# Editing a helical minibinder against a GAF domain-containing protein

The target was a GAF domain-containing protein from Planctomycetia, possibly a single domain of it. Its site combined a helix, a strand and neighbouring loops, presenting aromatic rings, histidines and acidic side chains.

Target sequence: MIWESHFWKDDLLKQAIELRKRKTQTRWPESSFAKLERVLMLGFYSVRKLHESNKLSTSTMTQAIPLVEYPTTGKEITLLNWHHFHELYDFDEATTVDRDVLFVCHQFVHSFVFSPVFDDNDRLDGVMFASDRQRHTSLLQISIDQIIRLFDEVGNDYPSSATYKLNSKTGDYDVVTS

Starting binder, 66 residues: MTLEEKIKKAQDMIREAKEANLPLSGAEIAEISSLIREIWAEGANMKAWIGAVKLTNHILRMKRKQ

Here is the predicted structure of the unmutated complex.
Amino acid sequence: MIWESHFWKDDLLKQAIELRKRKTQTRWPESSFAKLERVLMLGFYSVRKLHESNKLSTSTMTQAIPLVEYPTTGKEITLLNWHHFHELYDFDEATTVDRDVLFVCHQFVHSFVFSPVFDDNDRLDGVMFASDRQRHTSLLQISIDQIIRLFDEVGNDYPSSATYKLNSKTGDYDVVTS
Amino acid sequence: MTLEEKIKKAQDMIREAKEANLPLSGAEIAEISSLIREIWAEGANMKAWIGAVKLTNHILRMKRKQ
């Protein structure tokens, strides 16, 4: 459980500013790739941790995030071949799916396949991602704008109320925040 | 070919298709994919990774615009 959420939320706001700056960048030296990876992995970990500590509103965590989904081709996806993902997934069979914030957090926390996506102007446009479990089903893609929006929302989300209801099946409390 | 020459060859194939306003053919995609594999095999370094990621993005964009 997080003791104080303010510093965690402020850091997410700083990471949103960092990602926003990266959207205009056309040259990507090695350090920029390393920083992007770290911002995304630690950022989604922070969102999950704030949620687990009841520091975020229920509406923030249950919102639908539009993703693009590419099914597997059926080939085995391993430590030695995952970076050839353009051959491992069927990019002709793209679909749009909506998944909640917690699902997206889990994909990054347990990341197996990860790659930046660049637009026709070599600017950061999004991220392809899949957890170790998800890799066997599909590759997911999220826009960078959706990530920035989420980090801004979480960084500004300070619930003012909480409702606790005892769950007799678990012996613990279900929590709704607003 | 050197790492740099492989990257340049793949980039040139992509540029030529863009300038001609044509999608990449199946044979061109196969050749570029083979170059991407060789780039990764040159060693696990950030230069090879950056090159391979950008090439992958380009072929996916040019394939999807058909």

Initially, binder helix 2 lay against target H83, H84, H86 and E87, while helix 3 reached from target E30 and F33 to F91 and D120. All structures and outcomes described here were computed, and none was measured. Each round edited the binder, beginning from the running best.

## Round 1: K to R at position 65

Exchanging K for R left predicted binding essentially unchanged. Binder K65, at the end of helix 3, had formed a salt bridge with target D120, whereas arginine found no lasting partner, suggesting that the bridge mattered little. The starting design remained the running best.

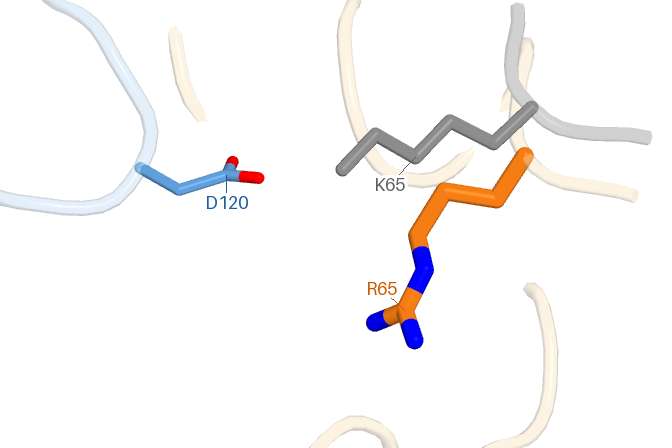
K to R at position 65 beside target D120, with the old side chain gray, the new one orange and the target blue. Each close-up shows one of several predicted models, with close polar atoms joined by dashes; the text goes by what most predictions agree on, which may be fewer bonds.

## Round 2: S to A at position 33, I to V at 36, L to M at 60, R to L at 61

Together, these edits were predicted to diminish binding and were discarded. Binder S33, I36 and L60 had all contacted target H86, and R61 had paired with target D120. The variant could not be placed reliably, so the cause remained unresolved.

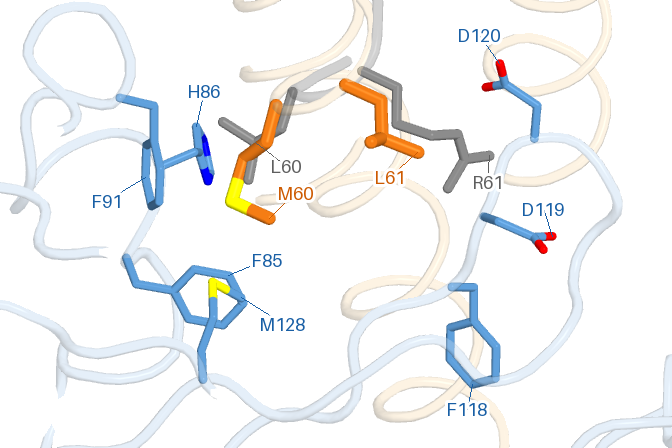
R to L at position 61 and L to M at 60, with target H86, F91, D119 and D120.

## Round 3: L to F at position 60

F in place of L was inferior by the score and was dropped. Binder L60 had rested against target H86 and F91. A rigid ring may have fitted poorly there, although no dependable structure emerged to show this.

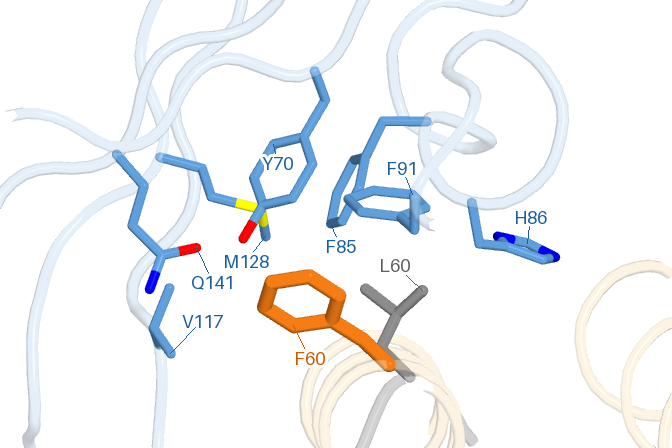
L to F at position 60 among target F85, H86, F91 and M128.

## Round 4: R to L at position 61

Alone, R to L was neutral by the score and was not retained. Leucine touched target D119 but gave up the D120 salt bridge and hydrogen bonds to the F118 and D119 backbone. New packing of binder V53 against target P116 may have compensated.

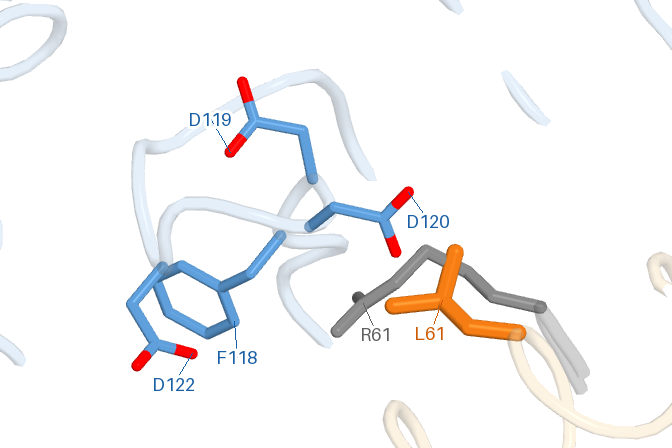
R to L at position 61 near target F118, D119, D120 and D122.

## Round 5: S to L at position 33

Predicted binding held steady when S became L, and serine stayed. Lacking a hydroxyl, leucine lost the hydrogen bond from helix 2 to target H86 and merely grazed it. A new salt bridge from binder K18 to target D120 possibly offset this.

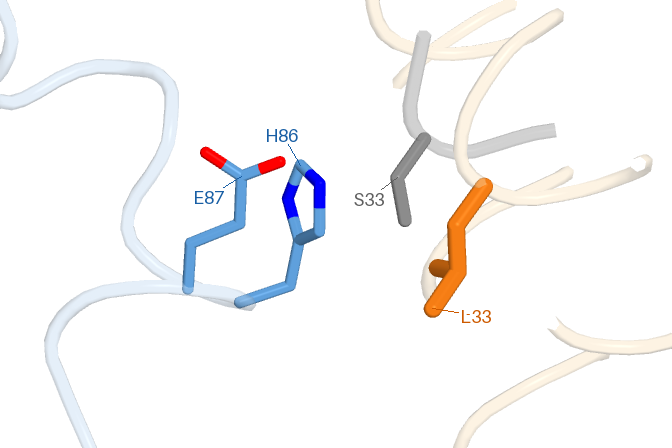
S to L at position 33 beside target H86 and E87.

## Round 6: M to E at position 46

M to E was predicted neither to stabilize nor to destabilize the complex, so methionine remained. Both residues lay against target E30. Glutamate added contact with target P29 and a hydrogen bond to the E30 backbone, but repulsion between the carboxylates may have cancelled the benefit.

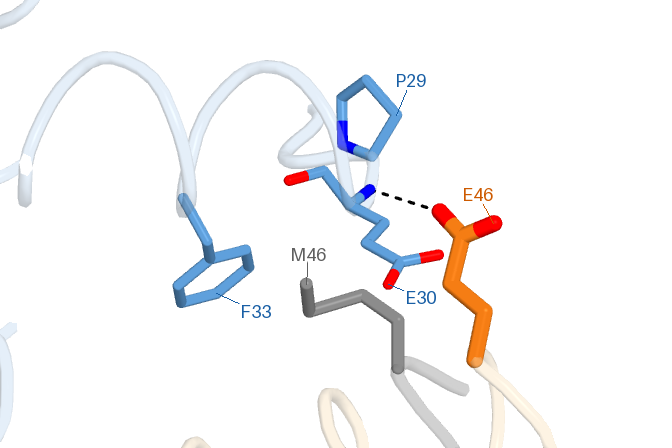
M to E at position 46 with target P29, E30 and F33.

## Round 7: R to Q at position 64

The Q variant roughly tied with the running best and was set aside. Binder R64 had hydrogen-bonded to target Y70, while the shorter glutamine only brushed Y70 and F91. That bond appeared dispensable.

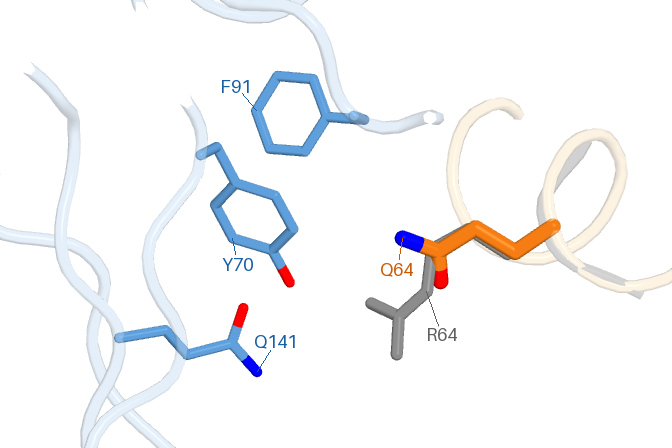
R to Q at position 64 near target Y70, F91 and Q141.

## Round 8: R to E at position 37, W to R at 49, I to E at 50, L to Y at 60

This combination made little difference to predicted binding and was not adopted. Unlike the loosely engaged tryptophan, binder R49 formed salt bridges with target E30 and E37. Binder E50 paired with target R27, and Y60 kept contact with target F91. However, binder E37 replaced an attraction to target E87 with a nearby like charge. Gains and losses plausibly balanced.

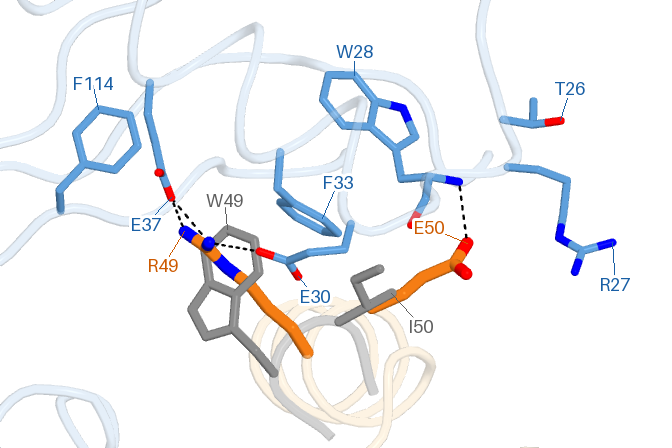
I to E at position 50 and W to R at 49, with target R27, E30, F33 and E37.

## Round 9: S to Q at position 33, M to Q at 46, K to S at 47, V to A at 53

These edits were predicted to destabilize the complex, and the starting design stood. Binder S33 had bonded to target H86, M46 and K47 had met target E30, and V53 had skimmed target F33 and P116. Reduced hydrophobic surface may have contributed, but the new binding geometry was too uncertain to tell.

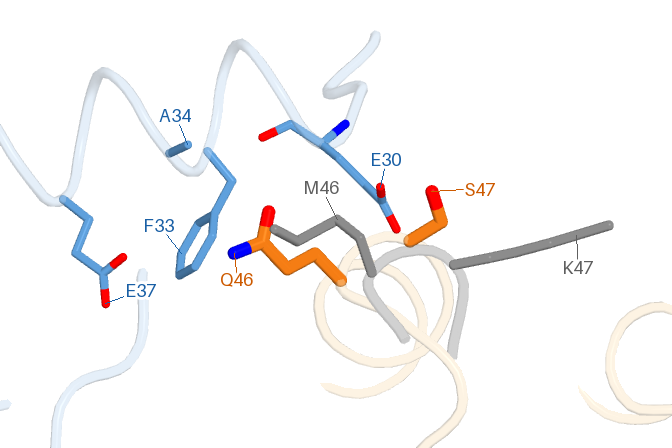
M to Q at position 46 and K to S at 47, with target E30, F33, A34 and E37.

## Round 10: W to F at position 40

W to F was predicted to boost binding greatly and gave a new running best. On helix 2, tryptophan had leaned on target H83 and H84. Phenylalanine kept both, reached H86 and hydrogen-bonded through its own backbone to H84. The smaller ring probably let the helix settle better against this loop. Elsewhere, binder K18 paired with target D120, while S33 lost its bond to target H86.

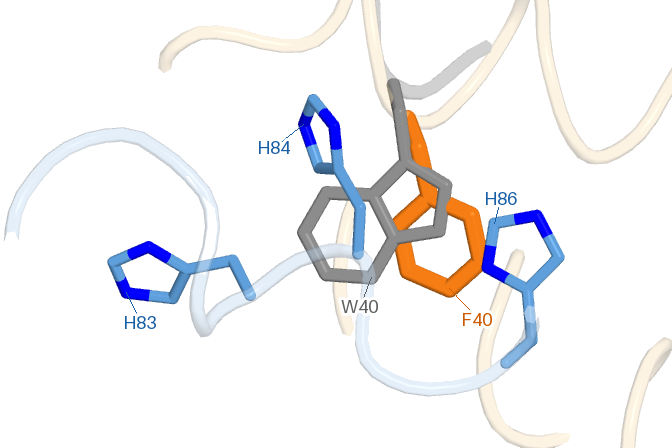
W to F at position 40 with target H83, H84 and H86, the old binder overlaid on the new pose.

## Round 11: L to R at position 60

L to R sharply diminished predicted binding and was rejected. Leucine had contacted target F91, and no trustworthy arrangement was found for arginine. A charged group was presumably ill suited to that hydrophobic surface.

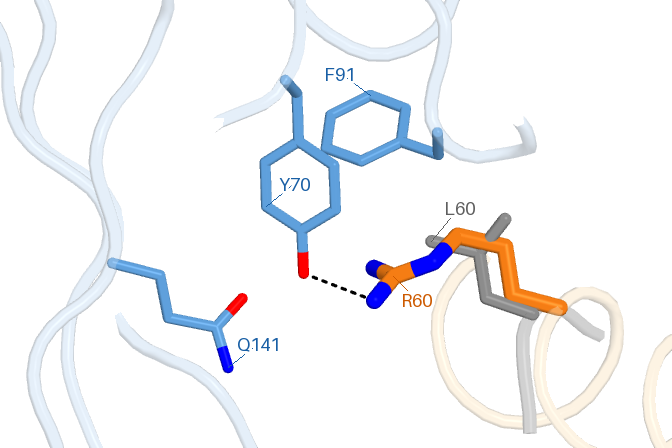
L to R at position 60 near target Y70, F91 and Q141.

## Round 12: A to S at position 52

A to S was predicted to stabilize the complex substantially and was carried forward with F40. Alanine had made no persistent contact, whereas serine hydrogen-bonded to the target H83 backbone and nestled against H83 and F85. Its small hydroxyl seemingly anchored helix 3 to the loop.

The binder also shifted: S33 regained its bond to target H86, K18 switched from target D120 to D122, and F40 lost its backbone bond. The gain may therefore have reflected the whole rearrangement.

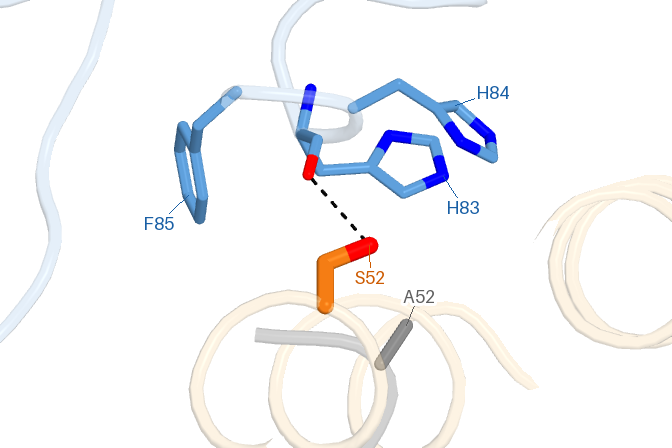
A to S at position 52 with target H83, H84 and F85, the old binder overlaid on the new pose.

## Round 13: E to K at position 16

Reversing this charge had no appreciable effect on predicted binding, and glutamate stayed. Neither side chain at this helix 1 position engaged the target consistently, which probably explained the tolerance.

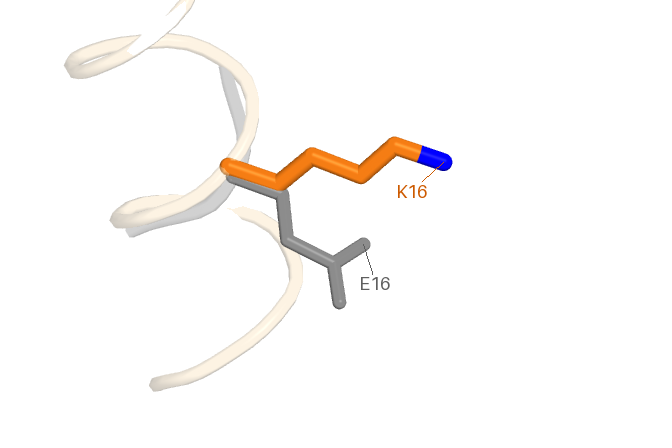
E to K at position 16, with no target residue near enough to draw.

## Round 14: K to H at position 47, L to A at 55, L to F at 60, R to K at 61

The combined variant was far inferior by the score and was abandoned. Binder K47 and R61 had formed salt bridges with target E30 and D122, L60 had sat against target F91 and M128, and L55 had grazed target H86. Phenylalanine at 60 was suspect after round 3, but without a credible structure or separate tests here, no edit could be blamed.

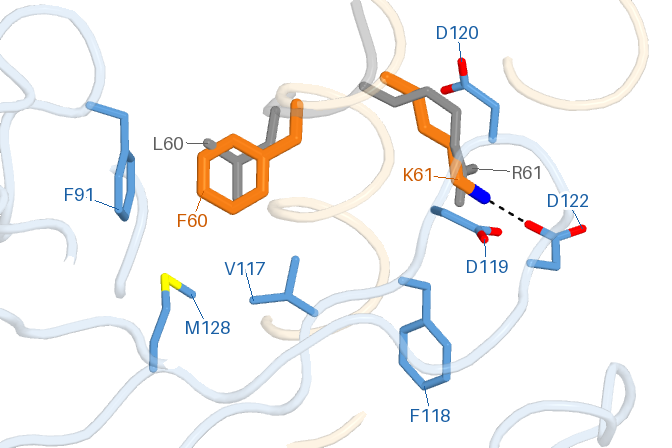
R to K at position 61 and L to F at 60, with target F91, D120, D122 and M128.

## Round 15: R to T at position 64

R to T was predicted to destabilize the complex severely, so arginine was kept. Binder R64 by now formed a salt bridge with target D120, which short, neutral threonine could not replace, and N57 also lost its packing against target F118. The contrast with round 7 may have reflected arginine's new partner, or threonine's poorer fit to helices than glutamine's.

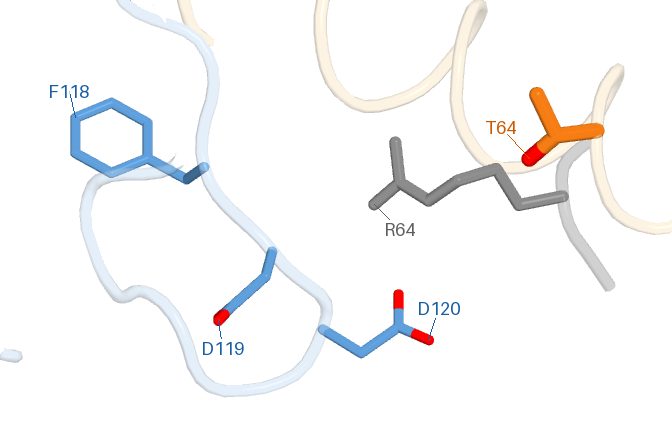
R to T at position 64 near target F118, D119 and D120.

## Round 16: W to Y at position 49, I to V at 50, G to L at 51, R to K at 61

This set was superior by the score and became the running best. Binder Y49 preserved tryptophan's contact with target W82 and its bond to the F114 backbone, though it packed less widely. V50 retained target F33 but not E30, and binder V53 gained F33. K61 gave up the salt bridge to target D122 and bonded to the D120 backbone. L51 made no steady contact, although replacing glycine may have firmed the helix. The contacts did not clearly explain the gain, and no edit could be credited alone.

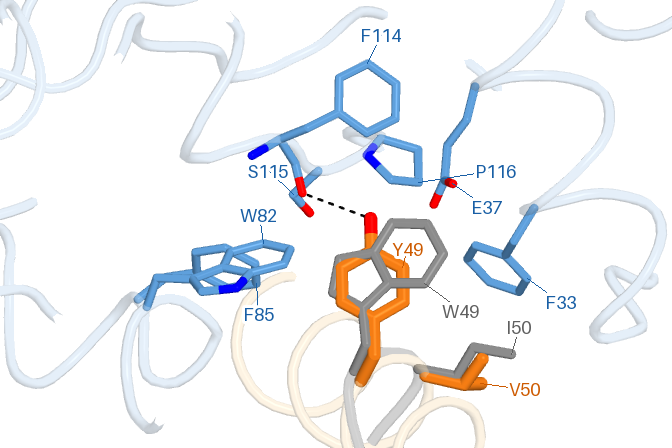
W to Y at position 49 and I to V at 50, with target F33, W82, F114 and P116.

## Round 17: I to Y at position 29

I to Y was predicted to diminish binding and was not kept. Tyrosine maintained isoleucine's packing against target H86 and added a hydrogen bond, but binder S33 lost its own bond to that histidine. The two helix 2 residues may have competed for it.

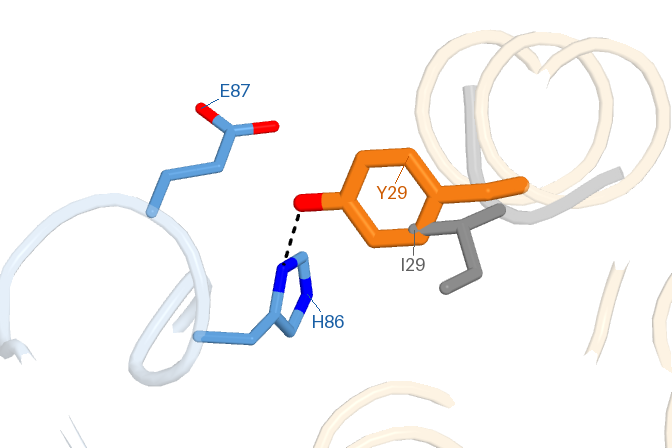
I to Y at position 29 beside target H86 and E87.

## The resulting design and what the predictions favored

The overall best came from round 16 and carried F40, Y49, V50, L51, S52 and K61. It was far superior to the start by the score, with a confidently predicted interface.

Final binder: MTLEEKIKKAQDMIREAKEANLPLSGAEIAEISSLIREIFAEGANMKAYVLSVKLTNHILKMKRKQ

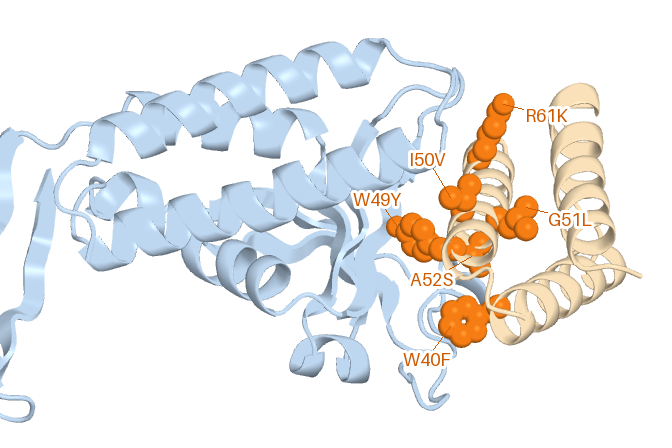
The final complex, with the target pale blue, the binder pale orange and side chains differing from the start as orange spheres.

The predictions chiefly favored a close fit to the target's histidine loop: phenylalanine rather than tryptophan at binder position 40, and a small hydroxyl at 52 for the target H83 backbone, supported by binder I29, S33, I36 and R37. Along helix 3, the favored design placed an aromatic hydrogen-bond donor at 49, compact hydrophobic residues at 50 and 53 against target F33, an amide at 57 against the strand backbone, and leucine at 60 against target F91 and M128. Basic binder residues at 18, 37, 47, 63 and 64 complemented target D122, E87, E30, D92 and D120, respectively, although extra salt bridges did not guarantee a gain.

The predictions disfavored arginine or phenylalanine at binder position 60, though tyrosine was tolerated there alongside other edits. They also argued against tyrosine at 29, and against threonine at 64 once arginine there had paired with target D120.